# Designing a minibinder against ribosomal protein bL21

The target was the bacterial large ribosomal subunit protein bL21.

Target sequence: MYAIIETGGKQYKVEEGREIVVEKLDAGEGETVTFDKVLLVKGDSLKVGNPYVEGAKVTGKVEKHGRAKKIIVFKYKPKKNYRKKQGHRQPFTRIRIEKIEA

Starting binder: DEEERIRRFLLRILRINLRMLYDIREEMREYGVFTEEEIEEAEELIDKVLYAIYKLENNENLDEEFVEEVLDIIDEALDFLEEMREKLFEYEEQ

This is the structural model for those sequences.
């Protein structure tokens, strides 16, 4: 059984007992988070949201916060995009999925 | 009418998927931790998602086999995105 959730304008496949990495959440490490924007649930049957599956929720626990690795600034690039994301490290949150309720 | 609701739902999912793939591809080109094979895999998934969008926008029939094919493409893209995010993730030292 898996679900697809929407958070921060992005989509994530979730399965109980698996971890996902999402854009940083405000919750602290060890805290429980709930995702109520469930787009679909696929198990024995398929439940498709309109746009979200009513009554469905996904519960997870914050494992760690982190950031993307450093961008290599002086690497030669044959492309023309020289000014994007210099020095930027995208913040992330790792979450352990505990329960999919559908 | 139910067919059109499912079509719009799948298009919404695919369009967000496509944006996420474009974003990760740009990030992968800028970070030194990704192989050329991984970047090419992102390109292949972008092509699959674009094809699915094209078929949904231009085909009148939405049968179960096609819906499953689209769901498989979404699943593959989300698995890839998660795998690539795992390589980007670096937690702060304490």
């Amino acid at each position: 059984m898996y679900a697809i959730i929407e958070t921060g304008g992005k989509q994530y496949k979730v399965e109980e007992g698996r971890e996902i990495v999402v854009e940083k959440l405000d919750a602290g490490e060890g805290e429980t988070v709930t995702f109520d924007k469930v787009l679909l649930v696929k198990g024995d049957s398929l439940k498709v949201g309109n746009p979200y599956v009513e009554g469905a929720k996904v519960t997870g626990k914050v494992e760690k916060h982190g950031r993307a690795k450093k961008i290599i600034v002086f690497k030669y690039k044959p492309k023309k995009n020289y000014r994007k994301k210099q020095g930027h490290r995208q913040p992330f949150t790792r979450i352990r999925i505990e329960k999919i309720e559908a | 009418d139910e067919e059109e609701r499912i079509r719009r739902f799948l298009l919404r999912i695919l369009r967000i998927n496509l944006r996420m793939l474009y974003d990760i591809r740009e990030e992968m080109r800028e970070y030194g931790v990704f192989t050329e094979e991984e970047i090419e895999e992102a390109e292949e998934l972008i092509d699959k998602v674009l094809y699915a969008i094209y078929k949904l926008e231009n085909n009148e029939n939405l049968d179960e086999e096609f819906v499953e094919e689209v769901l498989d493409i979404i699943d593959e893209a989300l698995d890839f995105l998660e795998e690539m995010r795992e390589k980007l993730f670096e937690y702060e030292e304490q």

Every structure and binding effect described here was predicted by computation, not measured.

## The target's early strands and the region around K69

The first mutant was M20->Q/E82->Q. Binder M20 lay against target K10 and Q11, while binder E82 touched target I20 and hydrogen-bonded to the V21 backbone. The binder with both substitutions was predicted to outbind the starting design and became the baseline. Q20 gained a hydrogen bond to the target Q11 backbone, whereas Q82 lost its bond but stayed against target I20. The new polar contact may have helped, though neither substitution was tested alone.

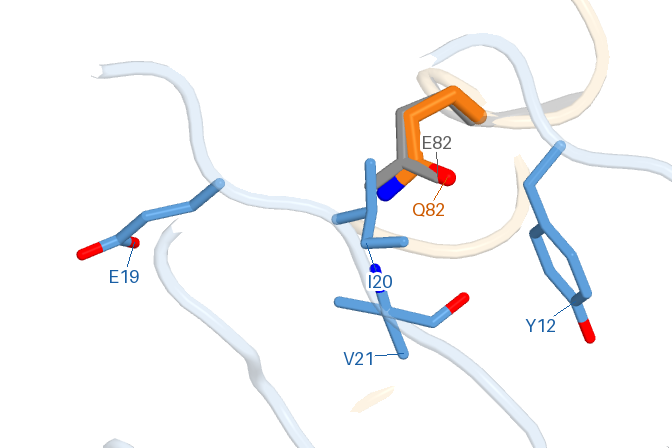
E82->Q beside target Y12, E19, I20 and V21, with the old side chain gray, the new one orange and target residues blue. In every panel, a dashed line is a polar contact in that particular model; a bond that most other predictions lack is treated as absent in the text.

In E30->D/L71->P/D79->E/L88->V, binder E30 and L88 had shared backbone hydrogen bonds with target I72 and K69, respectively. Binder L71 had rested on target K42 and L46, and D79 had paired with target K13. The set sharply reduced predicted binding. V88 and E79 kept those bonds, but E79 approached the like-charged target E15, and D30 and P71 only grazed the target. Proline may also have distorted helix 3.

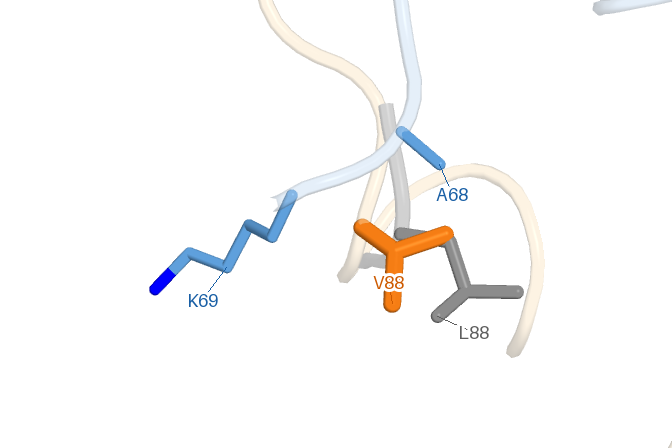
L88->V beside target A68 and K69.

R5->E/E90->K reversed two charges. Binder R5 had hydrogen-bonded to the target G49 backbone, and binder E90 had bonded to the target R67 backbone and paired with R89. This seemed to hurt modelled binding badly. Neither new residue held a steady contact, and the pose shifted. Lysine was probably a poor partner for this basic region.

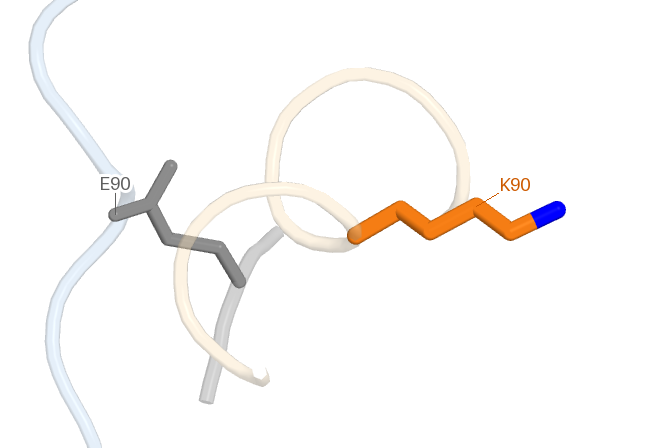
E90->K, with the old binder laid onto the new pose and no target residue close enough to draw.

L71->H/Y91->M replaced the leucine against target K42 and L46 and a tyrosine that touched target K64 and hydrogen-bonded to R94. The variant showed poorer predicted binding. H71 bonded to target Y2 instead, and M91 retained only K64. The new bond apparently did not repay the lost contacts.

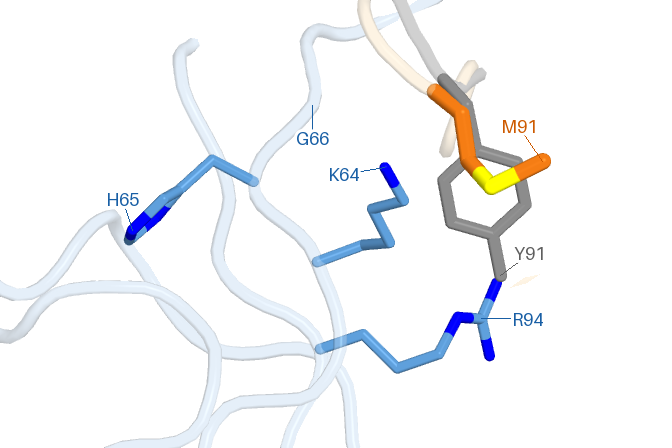
Y91->M beside target K64, H65, G66 and R94.

E68->N/L78->R/K87->E/Y91->G again changed the tyrosine. Binder E68 had paired with target K42, L78 had nestled against target I4, Q11 and K13, and the K87 backbone had bonded to target K69. This binder was predicted to fall far short of the baseline. E87 kept the backbone bond, but N68 and G91 lost nearly all contact. R78 bonded to the target Q11 backbone yet left I4, and its charge probably sat poorly beside target K13.

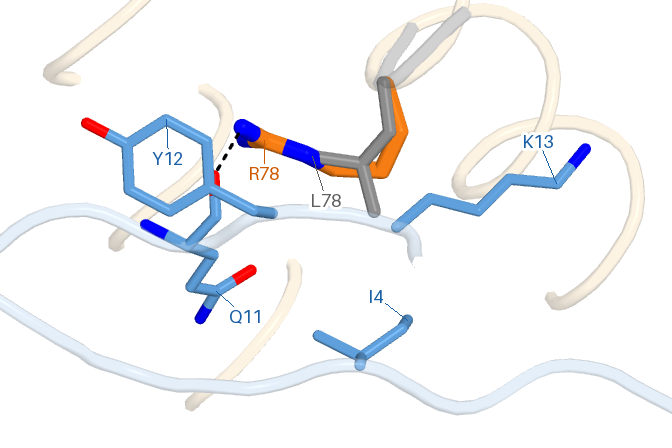
L78->R beside target I4, Q11, Y12 and K13.

## The far end of helix 3 and the binder's first loop

G32->Y/E90->W changed a loop glycine that brushed target I72 and the glutamate paired with target R89. The effect was a large drop in computed binding. The pose shifted, with W90 against target I71 and Y32 scarcely reaching target F74. As with lysine at 90, losing the acid may have unseated this end of the binder.

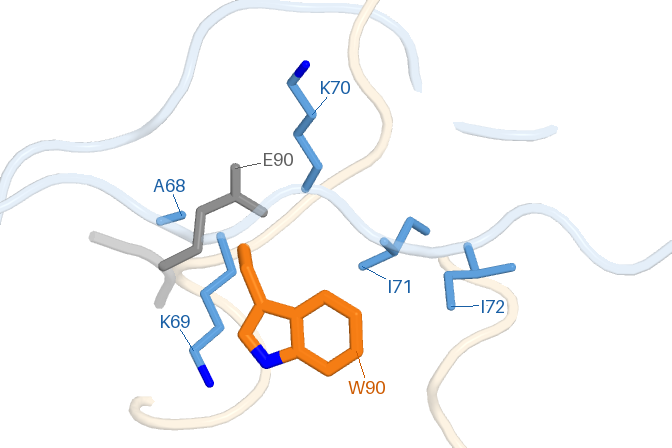
E90->W near target A68, K69, K70, I71 and I72, with the old binder laid onto the new pose.

Next came R5->I/L78->I/D79->N/F89->A. Binder R5 had met target G49 and N50, L78 and D79 had flanked target K13, and F89 had lain among target V21, H65, G66, F92 and R94. The combination seemed very damaging to predicted binding. No reliable pose emerged, so contacts could not explain it, but removing such a well-surrounded ring was a plausible cause.

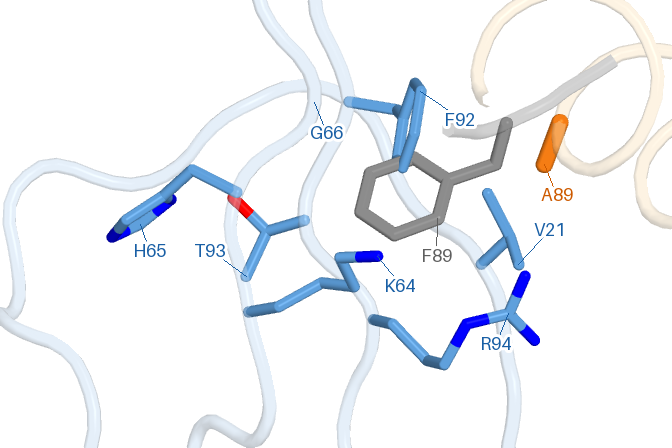
F89->A with target V21, K64, H65, G66, F92 and R94.

Before E30->F/E86->A, binder E30 had its backbone bond to target I72, and E86 touched target V21 and paired with R94. The variant showed weaker modelled binding. F30 moved against target K77 and K85 without that bond, A86 lost the salt bridge, and binder Y31 left target K69 and K70. The rearrangement around the loop may have mattered as much as the missing charge.

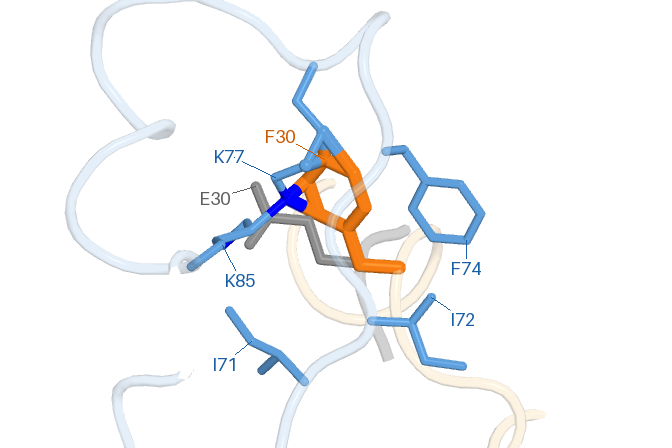
E30->F near target I71, I72, F74, K77 and K85.

I16->H/E30->Y/Q82->F/F89->Q altered binder residues that met target Q11, I72, I20 and the patch around F92, respectively. This binder was predicted to underperform the baseline by a wide margin. It could not be placed with confidence, leaving the cause uncertain, although it had again lost the ring at 89.

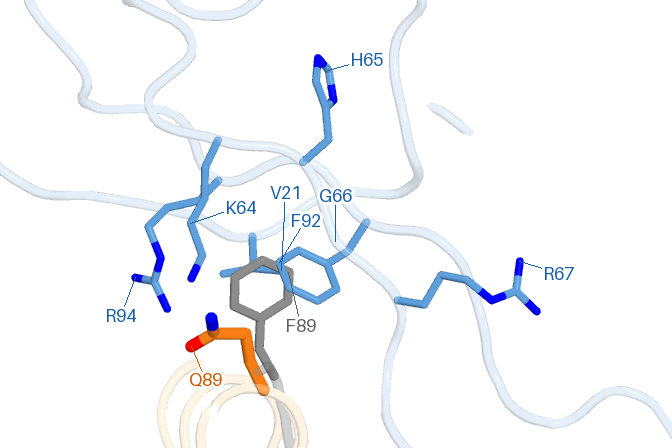
F89->Q with target V21, K64, H65, G66, F92 and R94.

In I16->N/R19->D/F89->D/E92->H, binder I16 had touched target Q11, R19 had grazed target G9, F89 had occupied its patch, and E92 had paired with target R67. Together the substitutions greatly reduced predicted binding. In a shifted pose, D89 formed salt bridges with target K64 and R94, N16 bonded to the target G9 and Q11 backbones, and H92 bonded to target K69. These polar gains apparently could not replace the nonpolar burial of binder F89.

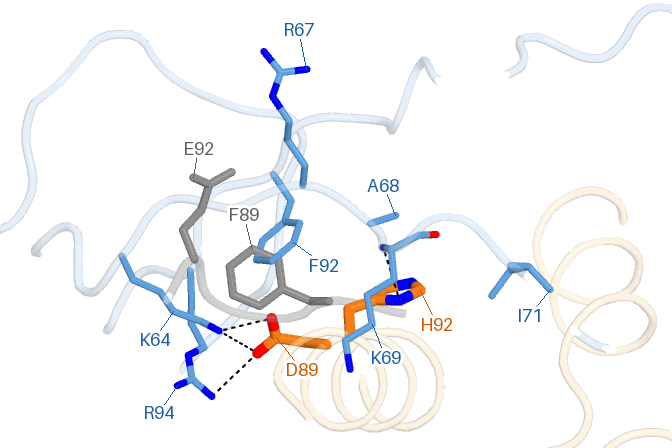
F89->D/E92->H near target K64, R67, A68, K69, F92 and R94.

## Helix 1 along target Q11, and the binder's tail

I16->Y/N17->D changed neighbors that both met target Q11, the asparagine through a hydrogen bond. The pair seemed to hurt computed binding severely. Y16 reached target K10 and bonded to the Q11 backbone, but D17 disengaged, and binder I6, F9 and I13 each lost contact area. The bulky ring or the new charge may have unsettled helix 1.

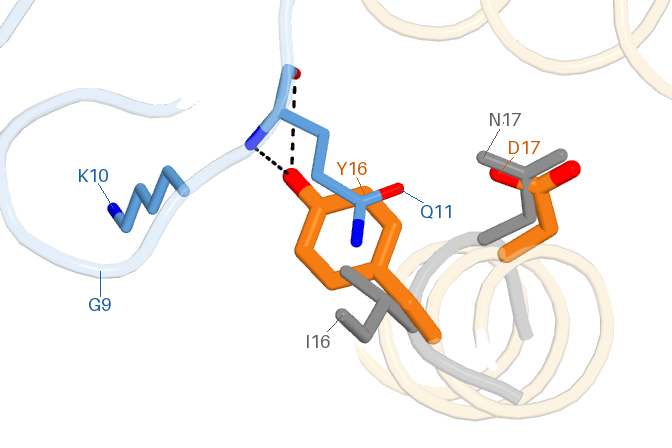
I16->Y/N17->D beside target G9, K10 and Q11.

R5->W/Q20->G/E30->D/E68->R replaced binder residues that bonded to the backbones of target G49, Q11 and I72 and paired with target K42, respectively. The variant showed poorer predicted binding. W5 spread over target V48, G49 and N50, but all those polar interactions disappeared. Their combined loss probably outweighed the ring's contribution.

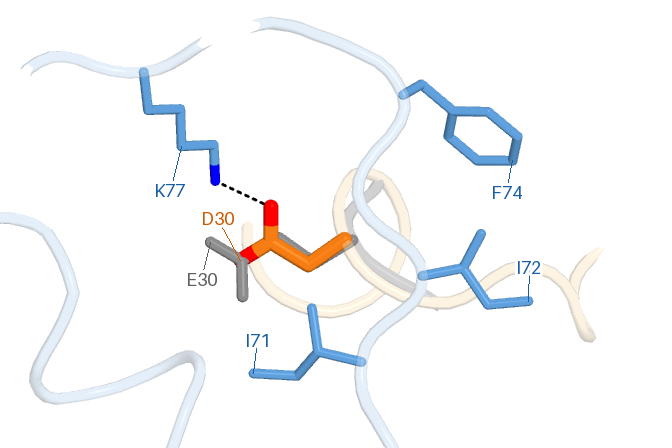
E30->D near target I71, I72, F74 and K77.

In L10->F/E92->F, binder L10 had held no steady contact, while E92 had touched target G66 and paired with R67. This binder was predicted to outbind the baseline and replaced it. Binder F92 settled against target R89 and the target's own F92, and binder E93 gained a salt bridge to target K64. F10 had no steady contact in this model. A better-seated tail was the likely benefit, even though binder N17 lost its bond to target Q11.

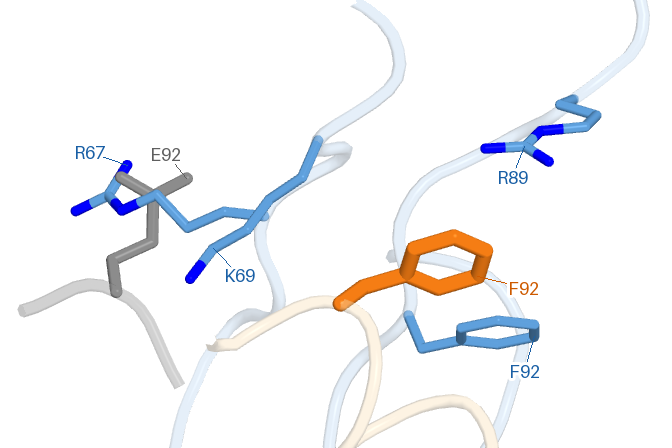
E92->F near target R67, K69, R89 and F92, with the old binder laid onto the new pose.

## The surface around target I4, L39 and V48, and its flanks

F9->M/I16->G/E38->D/D75->V followed. Binder F9 had covered target L39, L40, V48 and G49, I16 had touched target Q11, and D75 had paired with target K13. E38 had no steady contact. The set boosted predicted binding and became the baseline. M9 traded target L40 for P51, V75 lay against target Y2 and K13, and binder I13 gained target I4 and L40. With G16 hardly touching the target and D38 still free, closer nonpolar packing was the likeliest explanation.

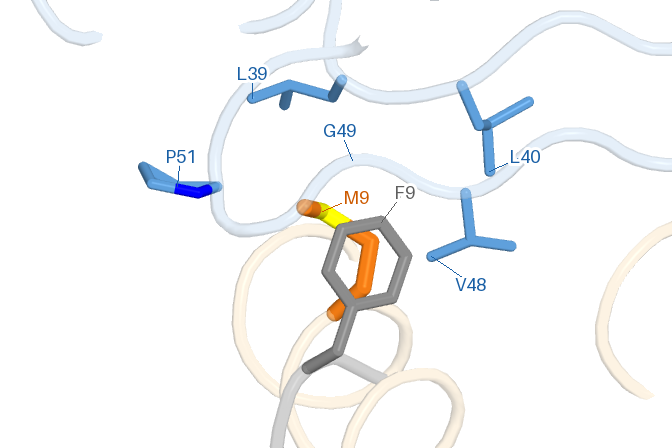
F9->M beside target L39, L40, V48, G49 and P51.

R5->I/E86->V replaced an arginine now resting on target V48 and N50 and the glutamate that touched target V21 and paired with R94. The pair seemed to matter little for modelled binding. I5 kept N50, while target R94 lost its salt bridges to binder positions 86 and 90. Those bridges were apparently dispensable in this baseline.

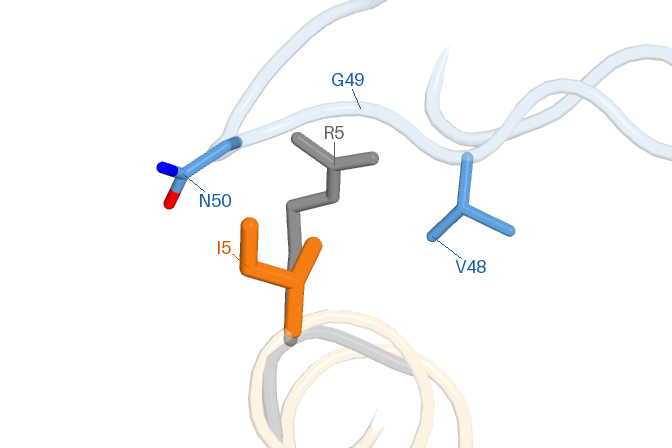
R5->I beside target V48, G49 and N50.

Before R12->M/N17->H, binder R12 paired with target E6 and N17 only brushed target Q11. The variant showed poorer computed binding. M12 touched target L39 and H17 bonded to target Q11, but binder I13 left target I4 and L39, and Q20 lost its bond to Q11. The missing salt bridge and the displaced isoleucine could both have contributed.

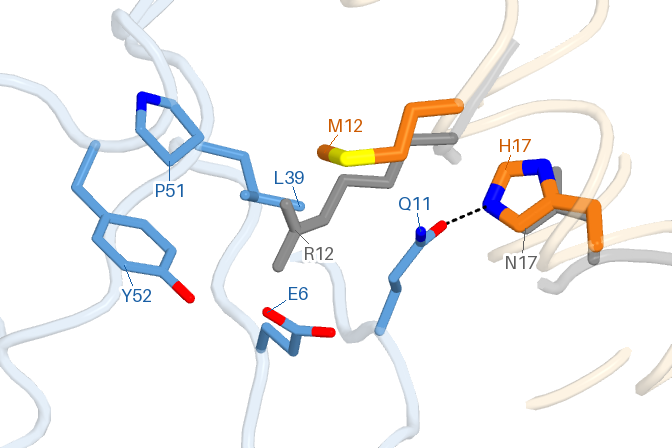
R12->M/N17->H near target E6, Q11, L39, P51 and Y52.

I24->V/F92->M changed a binder isoleucine without steady contact and the ring then lying against target K69 and R89. This binder was predicted to roughly match the baseline, which was kept. V24 remained free, and M92 leaned on target R67. Position 92 therefore appeared not to require an aromatic side chain.

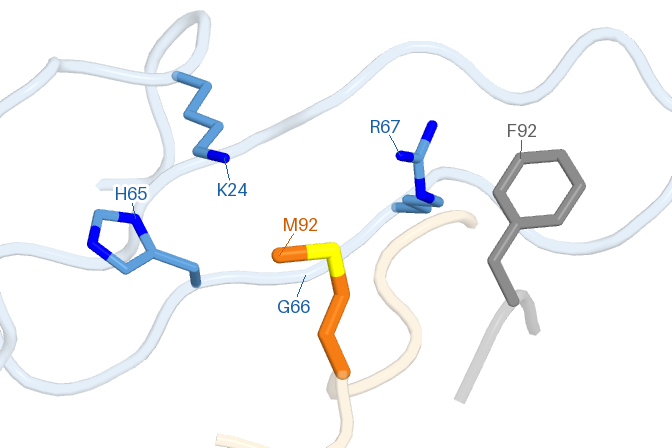
F92->M near target K24, H65, G66 and R67, with the old binder laid onto the new pose.

In I13->T/D79->N/Q82->A/E93->P, binder I13 had sat among target I4, L39 and L40, and D79 had paired with target K13. Binder Q82 had met target I20 and bonded to the V21 backbone, while E93 had engaged target K64 and R67. The substitutions reduced predicted binding. N79 held K13 by a hydrogen bond, but T13 made only glancing contact, and A82 and P93 lost their hold. The cost was probably spread across these sites.

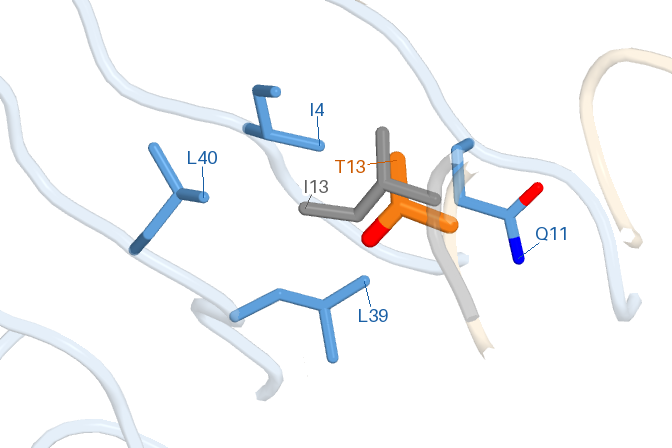
I13->T beside target I4, Q11, L39 and L40.

M9->Y/R85->L replaced the methionine over target L39, V48, G49 and P51 and an arginine against target Y12, V21 and F92. This seemed to make little difference to predicted binding, and the baseline stayed. Y9 kept its neighbors and added hydrogen bonds to the target L39 and P51 backbones. L85 left target Y12, and binder I13 left target I4 and L40, so gains and losses may have cancelled.

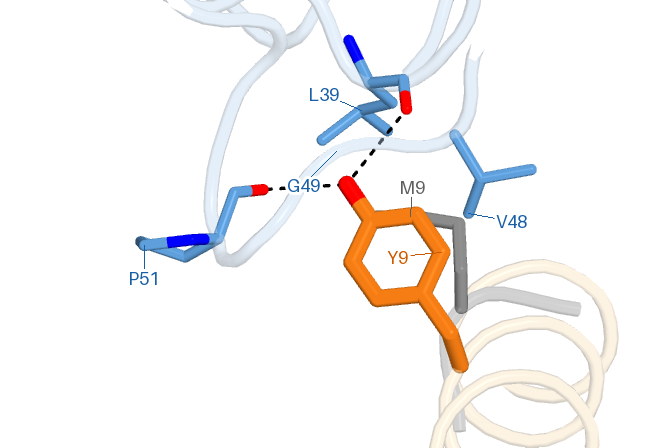
M9->Y beside target L39, V48, G49 and P51.

## What the predictions favor on bL21

The best design carried F9->M/L10->F/I16->G/M20->Q/E38->D/D75->V/E82->Q/E92->F. It had a confidently modelled interface and was predicted to bind far better than the starting design.

Final binder: DEEERIRRMFLRILRGNLRQLYDIREEMREYGVFTEEDIEEAEELIDKVLYAIYKLENNENLDEEFVEEVLDIIVEALDFLQEMREKLFEYFEQ

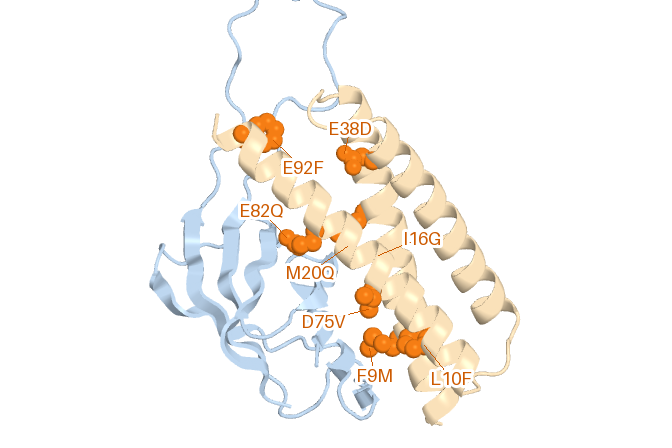
The final complex, with the target pale blue, the binder pale orange and side chains that differ from the start as orange spheres.

The predictions favor nonpolar side chains along both contacting helices. On binder helix 1, methionine or tyrosine at 9 and isoleucine at 13 cover the surface around target I4, L39 and V48. On helix 3, L71 meets target K42 and L46, V75 meets target Y2 and K13, and L78 meets target I4 through its nonpolar tip. Binder F89, between target V21 and F92, looks especially worth keeping: every mutant lacking it was predicted to bind far worse, although each carried other substitutions. Position 92 accepts phenylalanine or methionine.

Around these sites, the favored polar partners are binder R12 for target E6, Q20 for target Q11, D79 for target K13, Q82 for the target V21 backbone, and E93 for target K64 and R67. Binder positions 5, 24, 85 and 86 allow some variation.

The models argue against proline within helix 3, small or polar residues at 89, arginine at 78, and lysine or tryptophan at 90, though all were tested in combinations. Above all, they discourage gaining a hydrogen bond or salt bridge at the expense of well-seated nonpolar contacts.